Substitutions in a minibinder against Csd1

The target was the CRISPR-associated protein Csd1 from Eubacterium.

Target sequence: MGLNQETNNEAYVLGRIFSVIEDIQKTAKPKIVSNIADQCFSTACMKPLSVFPFIINQSSLWMREIGYKKPEKKEIYKEILINLYAKLTGGTELTYPKTLRIEEQGTFQFGYFHQKNEMAQYF

Starting minibinder: MASRIRRSSRRKATPEEIRAVRSFLAEARRYEREYGYEAAREMGRSFLEMQRDRFGNVDDLEFD

Backbone model:
């Protein structure tokens, strides 16, 4: 079994979110040579607070671009992100761990790759 | 670079941290059955590279 959609594990959910934002970037900018995974995956995995505020803000701009060109895809991304943010916050303000321990970094990686493979099956 | 790596600030991973690294690599090998050899190696090597940047005593751990 791949994607565990039921877990609220913070590192797993953060890894899932990173994968979704990477796919959003690719959809908004299909000819980009270097994406967020190339630029900051390791930092996001080890120091989420250093990366997630920025990439989440950027994803809003990319979602607007997608909405103009591919509104069906934007709706899918929106539903996925709403669900993921709810798991992360439990209904409160978004916060991010400053660092992740080694086990949490592994869990982040599983969240990332599980979500990435799930999305590849739908798109 | 053939010369020895000079990372004077890399600390030694504890036995618990070493076990966490090995546990992840074992789990990443199981991932191969669902998503294929190349995806599993990408995940395992990426993780291992991150830990080698932090710890001096994990350079000899491998993902194959």
């Amino acid at each position: 079994m791949g994607l565990n959609q039921e877990t609220n594990n913070e590192a797993y959910v953060l890894g899932r979110i990173f994968s979704v934002i990477e796919d959003i970037q690719k959809t908004a900018k299909p000819k980009i040579v270097s994406n967020i995974a190339d630029q900051c995956f390791s930092t996001a995995c080890m120091k989420p607070l250093s990366v997630f505020p920025f990439i989440i803000n950027q994803s809003s701009l990319w979602m607007r671009e997608i909405g103009y060109k591919k509104p069906e895809k934007k709706e899918i991304y929106k539903e996925i992100l709403i669900n993921l943010y709810a798991k992360l916050t439990g209904g409160t303000e978004l916060t991010y761990p400053k660092t992740l321990r080694i086990e949490e970094q592994g869990t982040f990686q599983f969240g990332y790759f599980h979500q990435k493979n799930e999305m590849a099956q739908y798109f | 670079m053939a010369s020895r790596i000079r990372r004077s600030s890399r600390r030694k991973a504890t036995p618990e941290e070493i076990r966490a690294v090995r546990s992840f690599l074992a789990e990443a090998r199981r991932y191969e059955r669902e998503y294929g050899y190349e995806a599993a190696r990408e995940m395992g090597r990426s993780f291992l590279e991150m830990q080698r940047d932090r710890f001096g005593n994990v350079d000899d751990l491998e993902f194959d």

All structures and binding effects here are model predictions, not laboratory findings.

1. The first variant put F24L in the binder's helix 2 and E42R in helix 3. The starting design, which served as the template, had no reliable placement on the target, so neither old residue had identifiable contacts. Predicted affinity fell. The variant did not dock convincingly either, leaving no contacts to explain the drop.

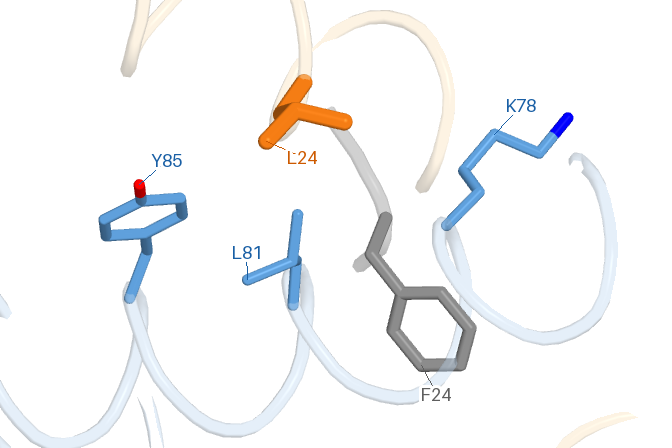
F24L near target Lys78, Leu81 and Tyr85, with the old binder overlaid on the new pose (old side chain gray, new one orange, target residues blue). These views use one predicted model apiece and draw its polar contacts as dashes; a bond that most other predictions lack is treated as absent in the text.

2. E17D shortened an acidic side chain in helix 2, and F55Y added a hydroxyl to the ring just after helix 3. Neither old residue had known partners. Predicted affinity stayed about level, and the template was kept. These conservative substitutions left the binding position as uncertain as before.

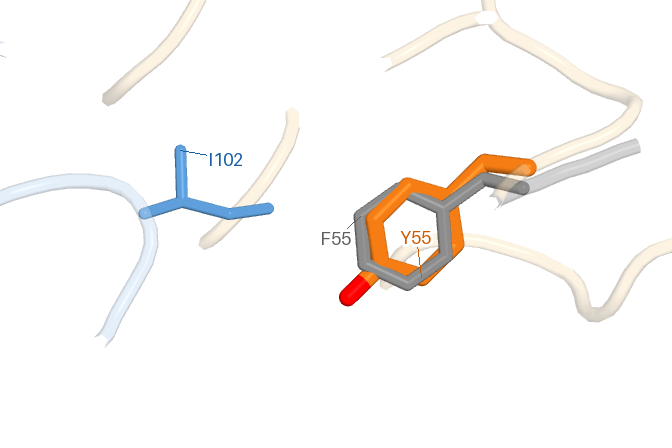
F55Y beside target Ile102.

3. E34M in helix 2 came with M43R and M50R in helix 3, again at positions with no assignable contacts. The result was a fall in predicted affinity. No trustworthy pose emerged, so any cost of trading two hydrophobic methionines for charged arginines could not be traced to a target surface.

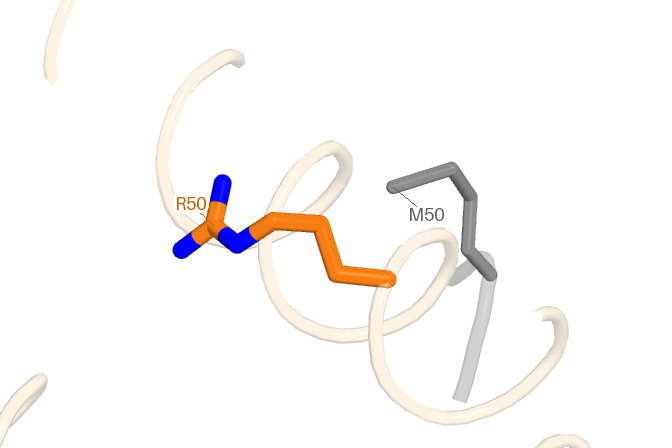
M50R, with the old binder overlaid on the new pose and no target residue close enough to draw.

4. E27Y and E34N removed two negative charges from helix 2, while Q51N shortened an amide in helix 3. What the original residues touched was unknown. Predicted affinity went down, and with the placement still unresolved, the structure offered no explanation.

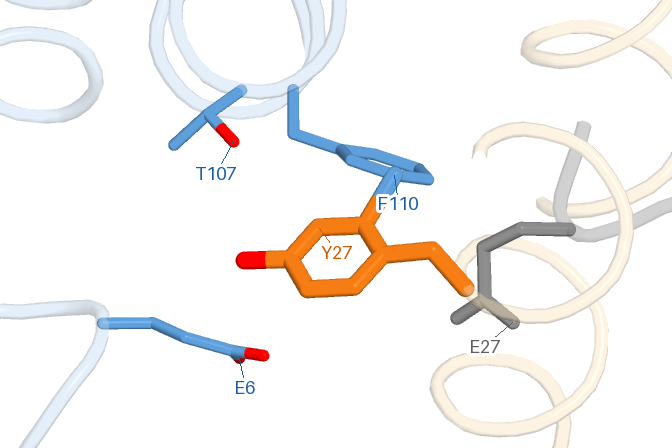
E27Y with target Glu6, Thr107 and Phe110.

5. M43I and M50T replaced two helix 3 methionines, neither with established contacts, by shorter, beta-branched residues. Predicted affinity rose, and this variant became the template. The binder now had a defined pose, with its Ile43 against target Gln109, Phe110 and Phe113, and its Thr50 against target Phe41, Ser42 and Cys45. Compact, less flexible side chains may have let the helix settle closer, though neither substitution was tested alone.

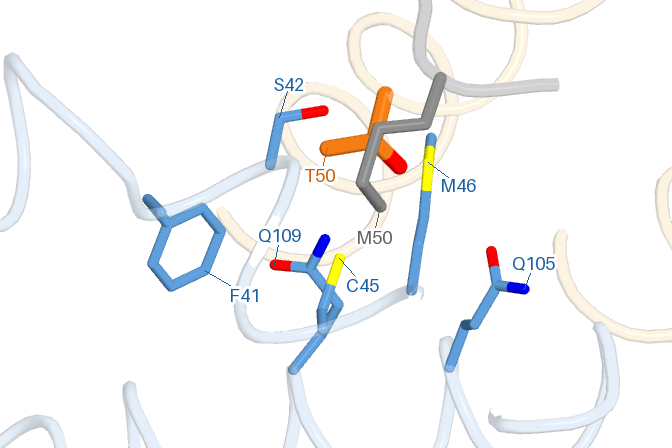
M50T among target Phe41, Ser42, Cys45, Met46, Gln105 and Gln109.

6. Y37L, T50N and Q51S all lay in helix 3. Binder Tyr37 had only grazed target Met1, His114 and Asn117, Thr50 had rested on target Phe41, Ser42 and Cys45, and Gln51 had hydrogen-bonded to target Gln105. Predicted affinity fell sharply. The pose became uncertain again. Serine was probably too short to reach Gln105, and asparagine lacks the methyl group that threonine can use for packing.

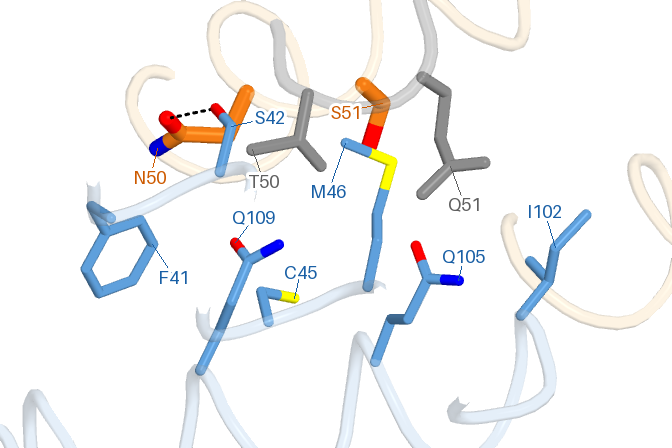
T50N and Q51S with target Phe41, Ser42, Cys45, Gln105 and Gln109.

7. A20R and F24Y enlarged two side chains on helix 2. Binder Ala20 had packed against target Ile102 and Glu103, and Phe24 against target Gly106 and Phe110. A large drop in predicted affinity followed, and no reliable pose remained. Arginine may have been too bulky for the alanine's space, or the tyrosine hydroxyl may have lacked a partner over the target's glycine.

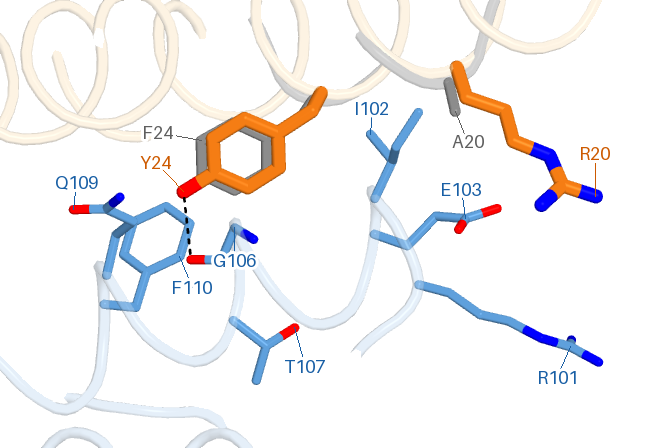
F24Y and A20R facing target Ile102, Glu103, Gly106 and Phe110.

8. A39T and E42K changed the early part of helix 3. Binder Ala39 had made no consistent contact, while Glu42 had leaned on target Phe113. Predicted affinity rose, and both substitutions entered the template. Thr39 hydrogen-bonded to target Asn117, Lys42 kept the contact with Phe113, and binder Tyr31 gained packing on target Leu3. The new hydrogen bond may have helped, as may a cation beside an aromatic ring, although arginine at 42 had not rescued the undocked variant 1.

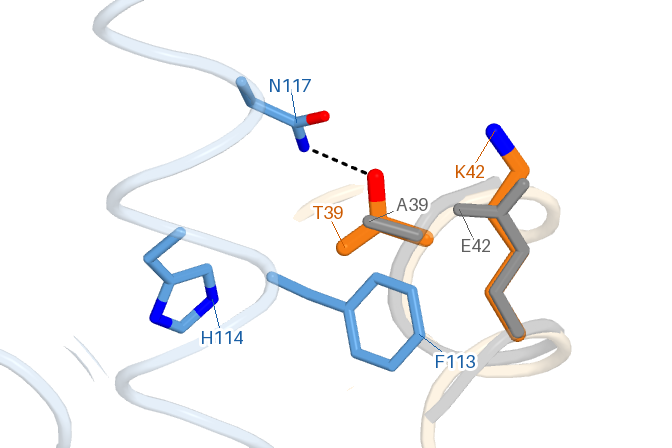
A39T and E42K with target Phe113, His114 and Asn117.

9. E34N and Y35F in helix 2 were combined with T39L. Binder Glu34 had no steady partner, Tyr35 lay on target Leu3, and Thr39 bonded to target Asn117. There was little change in predicted affinity, so the template stood. Asn34 brushed target Met1, Phe35 shifted to target Gly2, and Leu39 packed on target Phe113. Target Gln109 gained a backbone hydrogen bond with binder Phe47 but lost its packing with binder Ile43. Gains and losses apparently balanced, suggesting that the Asn117 bond was replaceable.

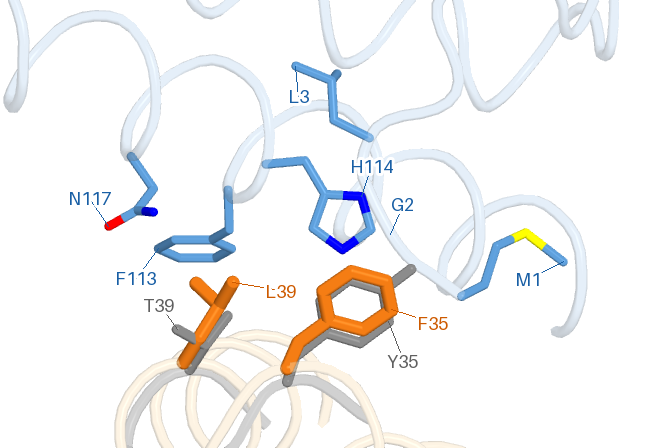
Y35F and T39L with target Met1, Gly2, Leu3, Phe113 and Asn117.

10. E17W and K42L swapped charged residues for hydrophobic ones. Binder Glu17 had packed on target Ile102, and Lys42 on target Phe113. Predicted affinity fell steeply, and the binder lost its defined position. Tryptophan may have crowded the area around Ile102, while leucine lacks lysine's reach and charge. Either could have been responsible.

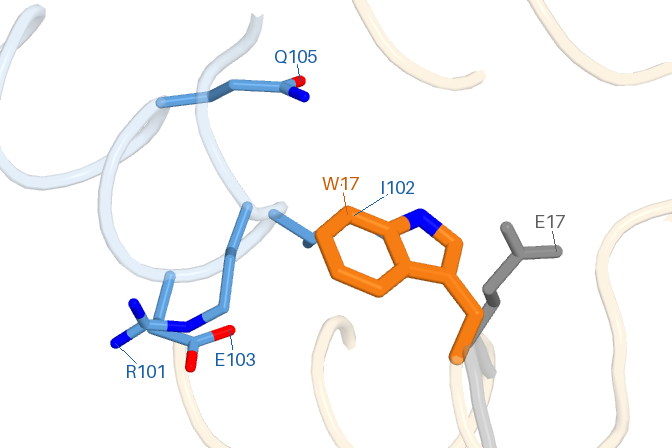
E17W near target Arg101, Ile102, Glu103 and Gln105, with the variant overlaid on the template's pose.

11. This variant carried Y35L, I43V and T50Q. Binder Tyr35 had touched target Leu3, and Ile43 target Gln109, Phe110 and Phe113. Thr50 had packed on target Phe41, Ser42 and Cys45 and now also hydrogen-bonded to Gln109. Predicted affinity dropped a long way, with no dependable pose left. Like asparagine in variant 6, glutamine may have been a poor stand-in for threonine's compact methyl and hydroxyl, but the other substitutions could also have contributed.

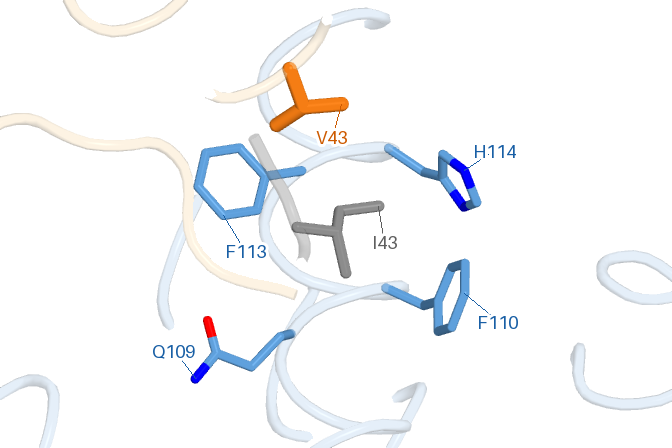
I43V near target Gln109, Phe110, Phe113 and His114, with the variant overlaid on the template's pose.

12. A28V and Y35M in helix 2 were joined by I43V. Binder Ala28 had only skimmed target Phe110, Tyr35 had lain on target Leu3, and Ile43 on target Gln109, Phe110 and Phe113. Predicted affinity rose, making this the new template. Val28 had no steady contact, Val43 kept the isoleucine's partners, and Met35 reached both Leu3 and Phe110. Binder Phe47 gained a backbone hydrogen bond with Gln109, while binder Tyr31 left Phe110 and binder Asp53 lost a hydrogen bond to target Ser42. Flexible methionine plausibly bridged the hydrophobic patch well. Valine was evidently tolerated at 43, which points to Y35L or T50Q as the trouble in variant 11.

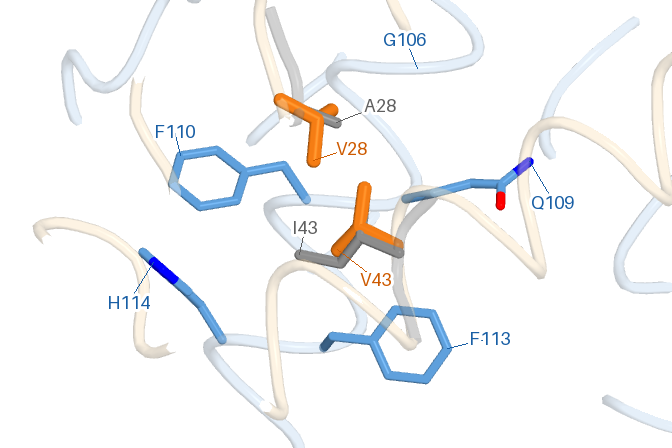
I43V and A28V with target Gly106, Gln109, Phe110, Phe113 and His114.

13. E17I, F24I and E27N ran along helix 2. Binder Glu17 had packed on target Ile102, and Phe24 on target Leu3 and Gly106. Glu27 had packed on Leu3 and hydrogen-bonded to its backbone, but sat near the like-charged target Glu103. Predicted affinity fell heavily. Ile17 hardly reached Ile102, Ile24 moved to Glu103, and Asn27 had no steady partner. Binder Tyr31 and Glu34 gained contacts with target Phe110, and with Gly2 and Leu3, respectively, but binder Thr39 lost target Asn117 and Phe55 lost Ile102. Removing the flat ring over Gly106 may have shifted the whole binder.

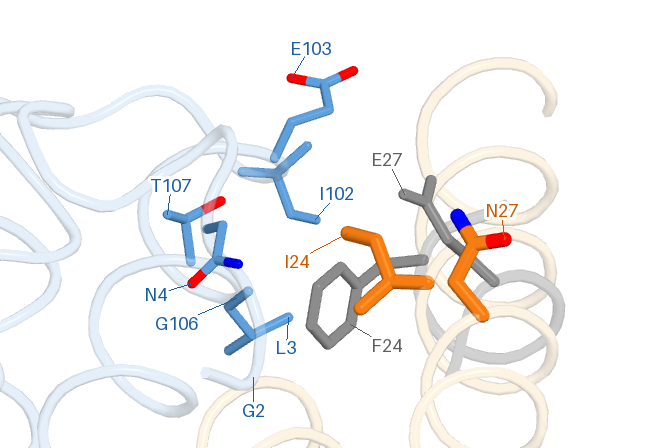
F24I and E27N with target Leu3, Ile102, Glu103 and Gly106.

14. E27L in helix 2 came with E38D in helix 3 and L61I in the tail. Of the old residues, only Glu27 had steady contacts, holding target Leu3 while lying close to target Glu103. Predicted affinity went up, and all three substitutions were carried forward. None of the new side chains touched the target consistently, though binder Ala20 gained packing on Glu103 and Thr50 lost it on target Ser42. Relief of charge repulsion is one possible reason, but variants with tyrosine or asparagine at 27 had also removed that charge and fared worse, so the cause remained uncertain.

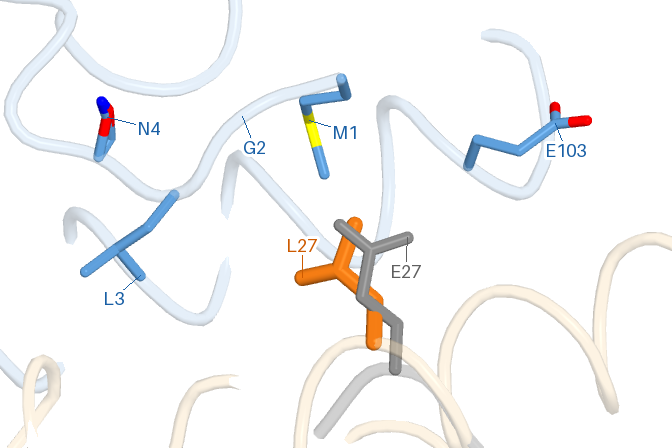
E27L with target Met1, Gly2, Leu3, Asn4 and Glu103.

15. F24L, M35L and F47L placed leucine at three interface positions. Binder Phe24 had covered target Gly106, and Met35 target Leu3 and Phe110. Phe47 had packed on target Ile102 and Gly106, with a backbone hydrogen bond to Gln109. Predicted affinity plunged, and the docking was no longer reliable. Glycine leaves a shallow hollow on a helix, which the two rings probably filled better than leucines could. Leucine at 35 had also appeared in the large loss of variant 11.

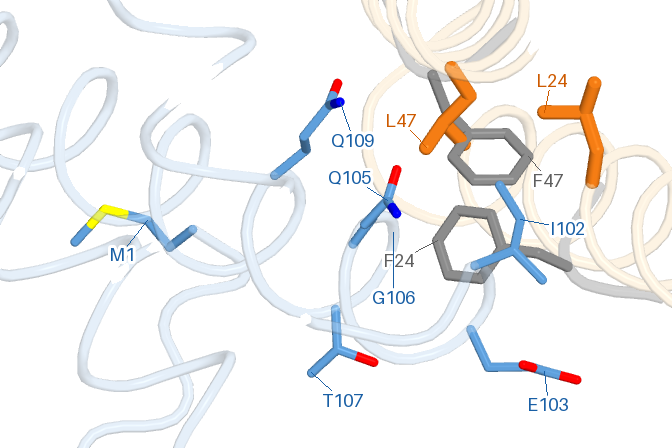
F47L and F24L facing target Ile102, Glu103, Gln105, Gly106 and Gln109.

16. F24I was combined with R54Y at the end of helix 3 and F55D in the following loop. Binder Phe24 had sat on target Gly106, Arg54 on target Met46, and Phe55 on target Ile102. Predicted affinity fell by a wide margin. Ile24 touched target Glu103 and Gly106 and Tyr54 kept Met46, but Asp55 only grazed Ile102, which binder Val21 also lost. New packing of binder Leu27 and Val28 on target Phe110, and Tyr31 on target Gly2, did not compensate. Replacing hydrophobic cover on Ile102 with a charge was a likely cost, alongside the missing ring at 24.

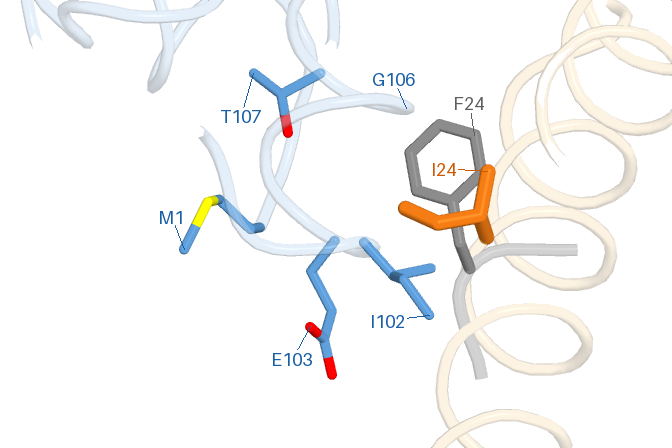
F24I with target Met1, Ile102, Glu103, Gly106 and Thr107.

The best design was variant 14, with a confidently modelled interface and far higher predicted affinity than the start. Its net substitutions were E27L, A28V, Y35M, E38D, A39T, E42K, M43V, M50T and L61I.

Final minibinder: MASRIRRSSRRKATPEEIRAVRSFLALVRRYEREMGYDTARKVGRSFLETQRDRFGNVDDIEFD

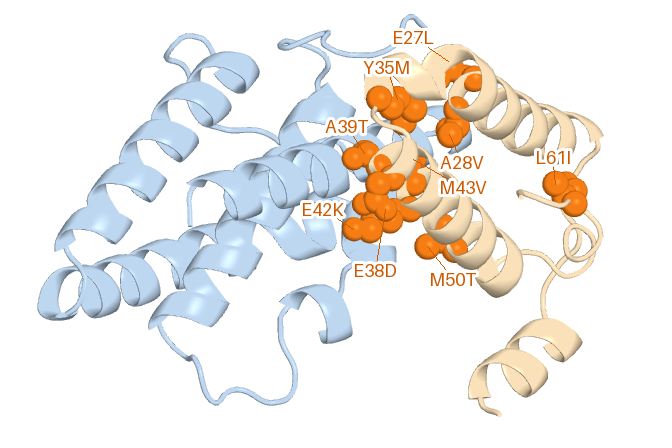
The final complex, with the target pale blue, the binder pale orange and the side chains that differ from the start as orange spheres.

The predictions favored a binder whose helices 2 and 3 covered the target helix from Ile102 to Phe113. They favored phenylalanines at binder positions 24 and 47 over target Gly106, with Ala20, Val21, Phe55 and Glu17 around target Ile102. Target Phe110 and Phe113 suited a beta-branched hydrophobic residue at binder 43, supported by Thr39 and, on Phe113, Lys42. Binder Met35 linked Phe110 to target Leu3, which Tyr31 and Glu34 also covered. On the polar side, binder Ser46, Thr50 and Phe47 hydrogen-bonded to target Gln109 and Gln51 to target Gln105, while Arg54 rested on target Met46.

The predictions argued against replacing Phe24 or Phe47, bulk at binder 20, large hydrophobic residues at 17, leucine at 35 or 42, amides at 50, a shorter side chain at 51 and an acid at 55. Because substitutions always came in groups, each of these preferences is an inference, best supported where it recurred, as at positions 24 and 50.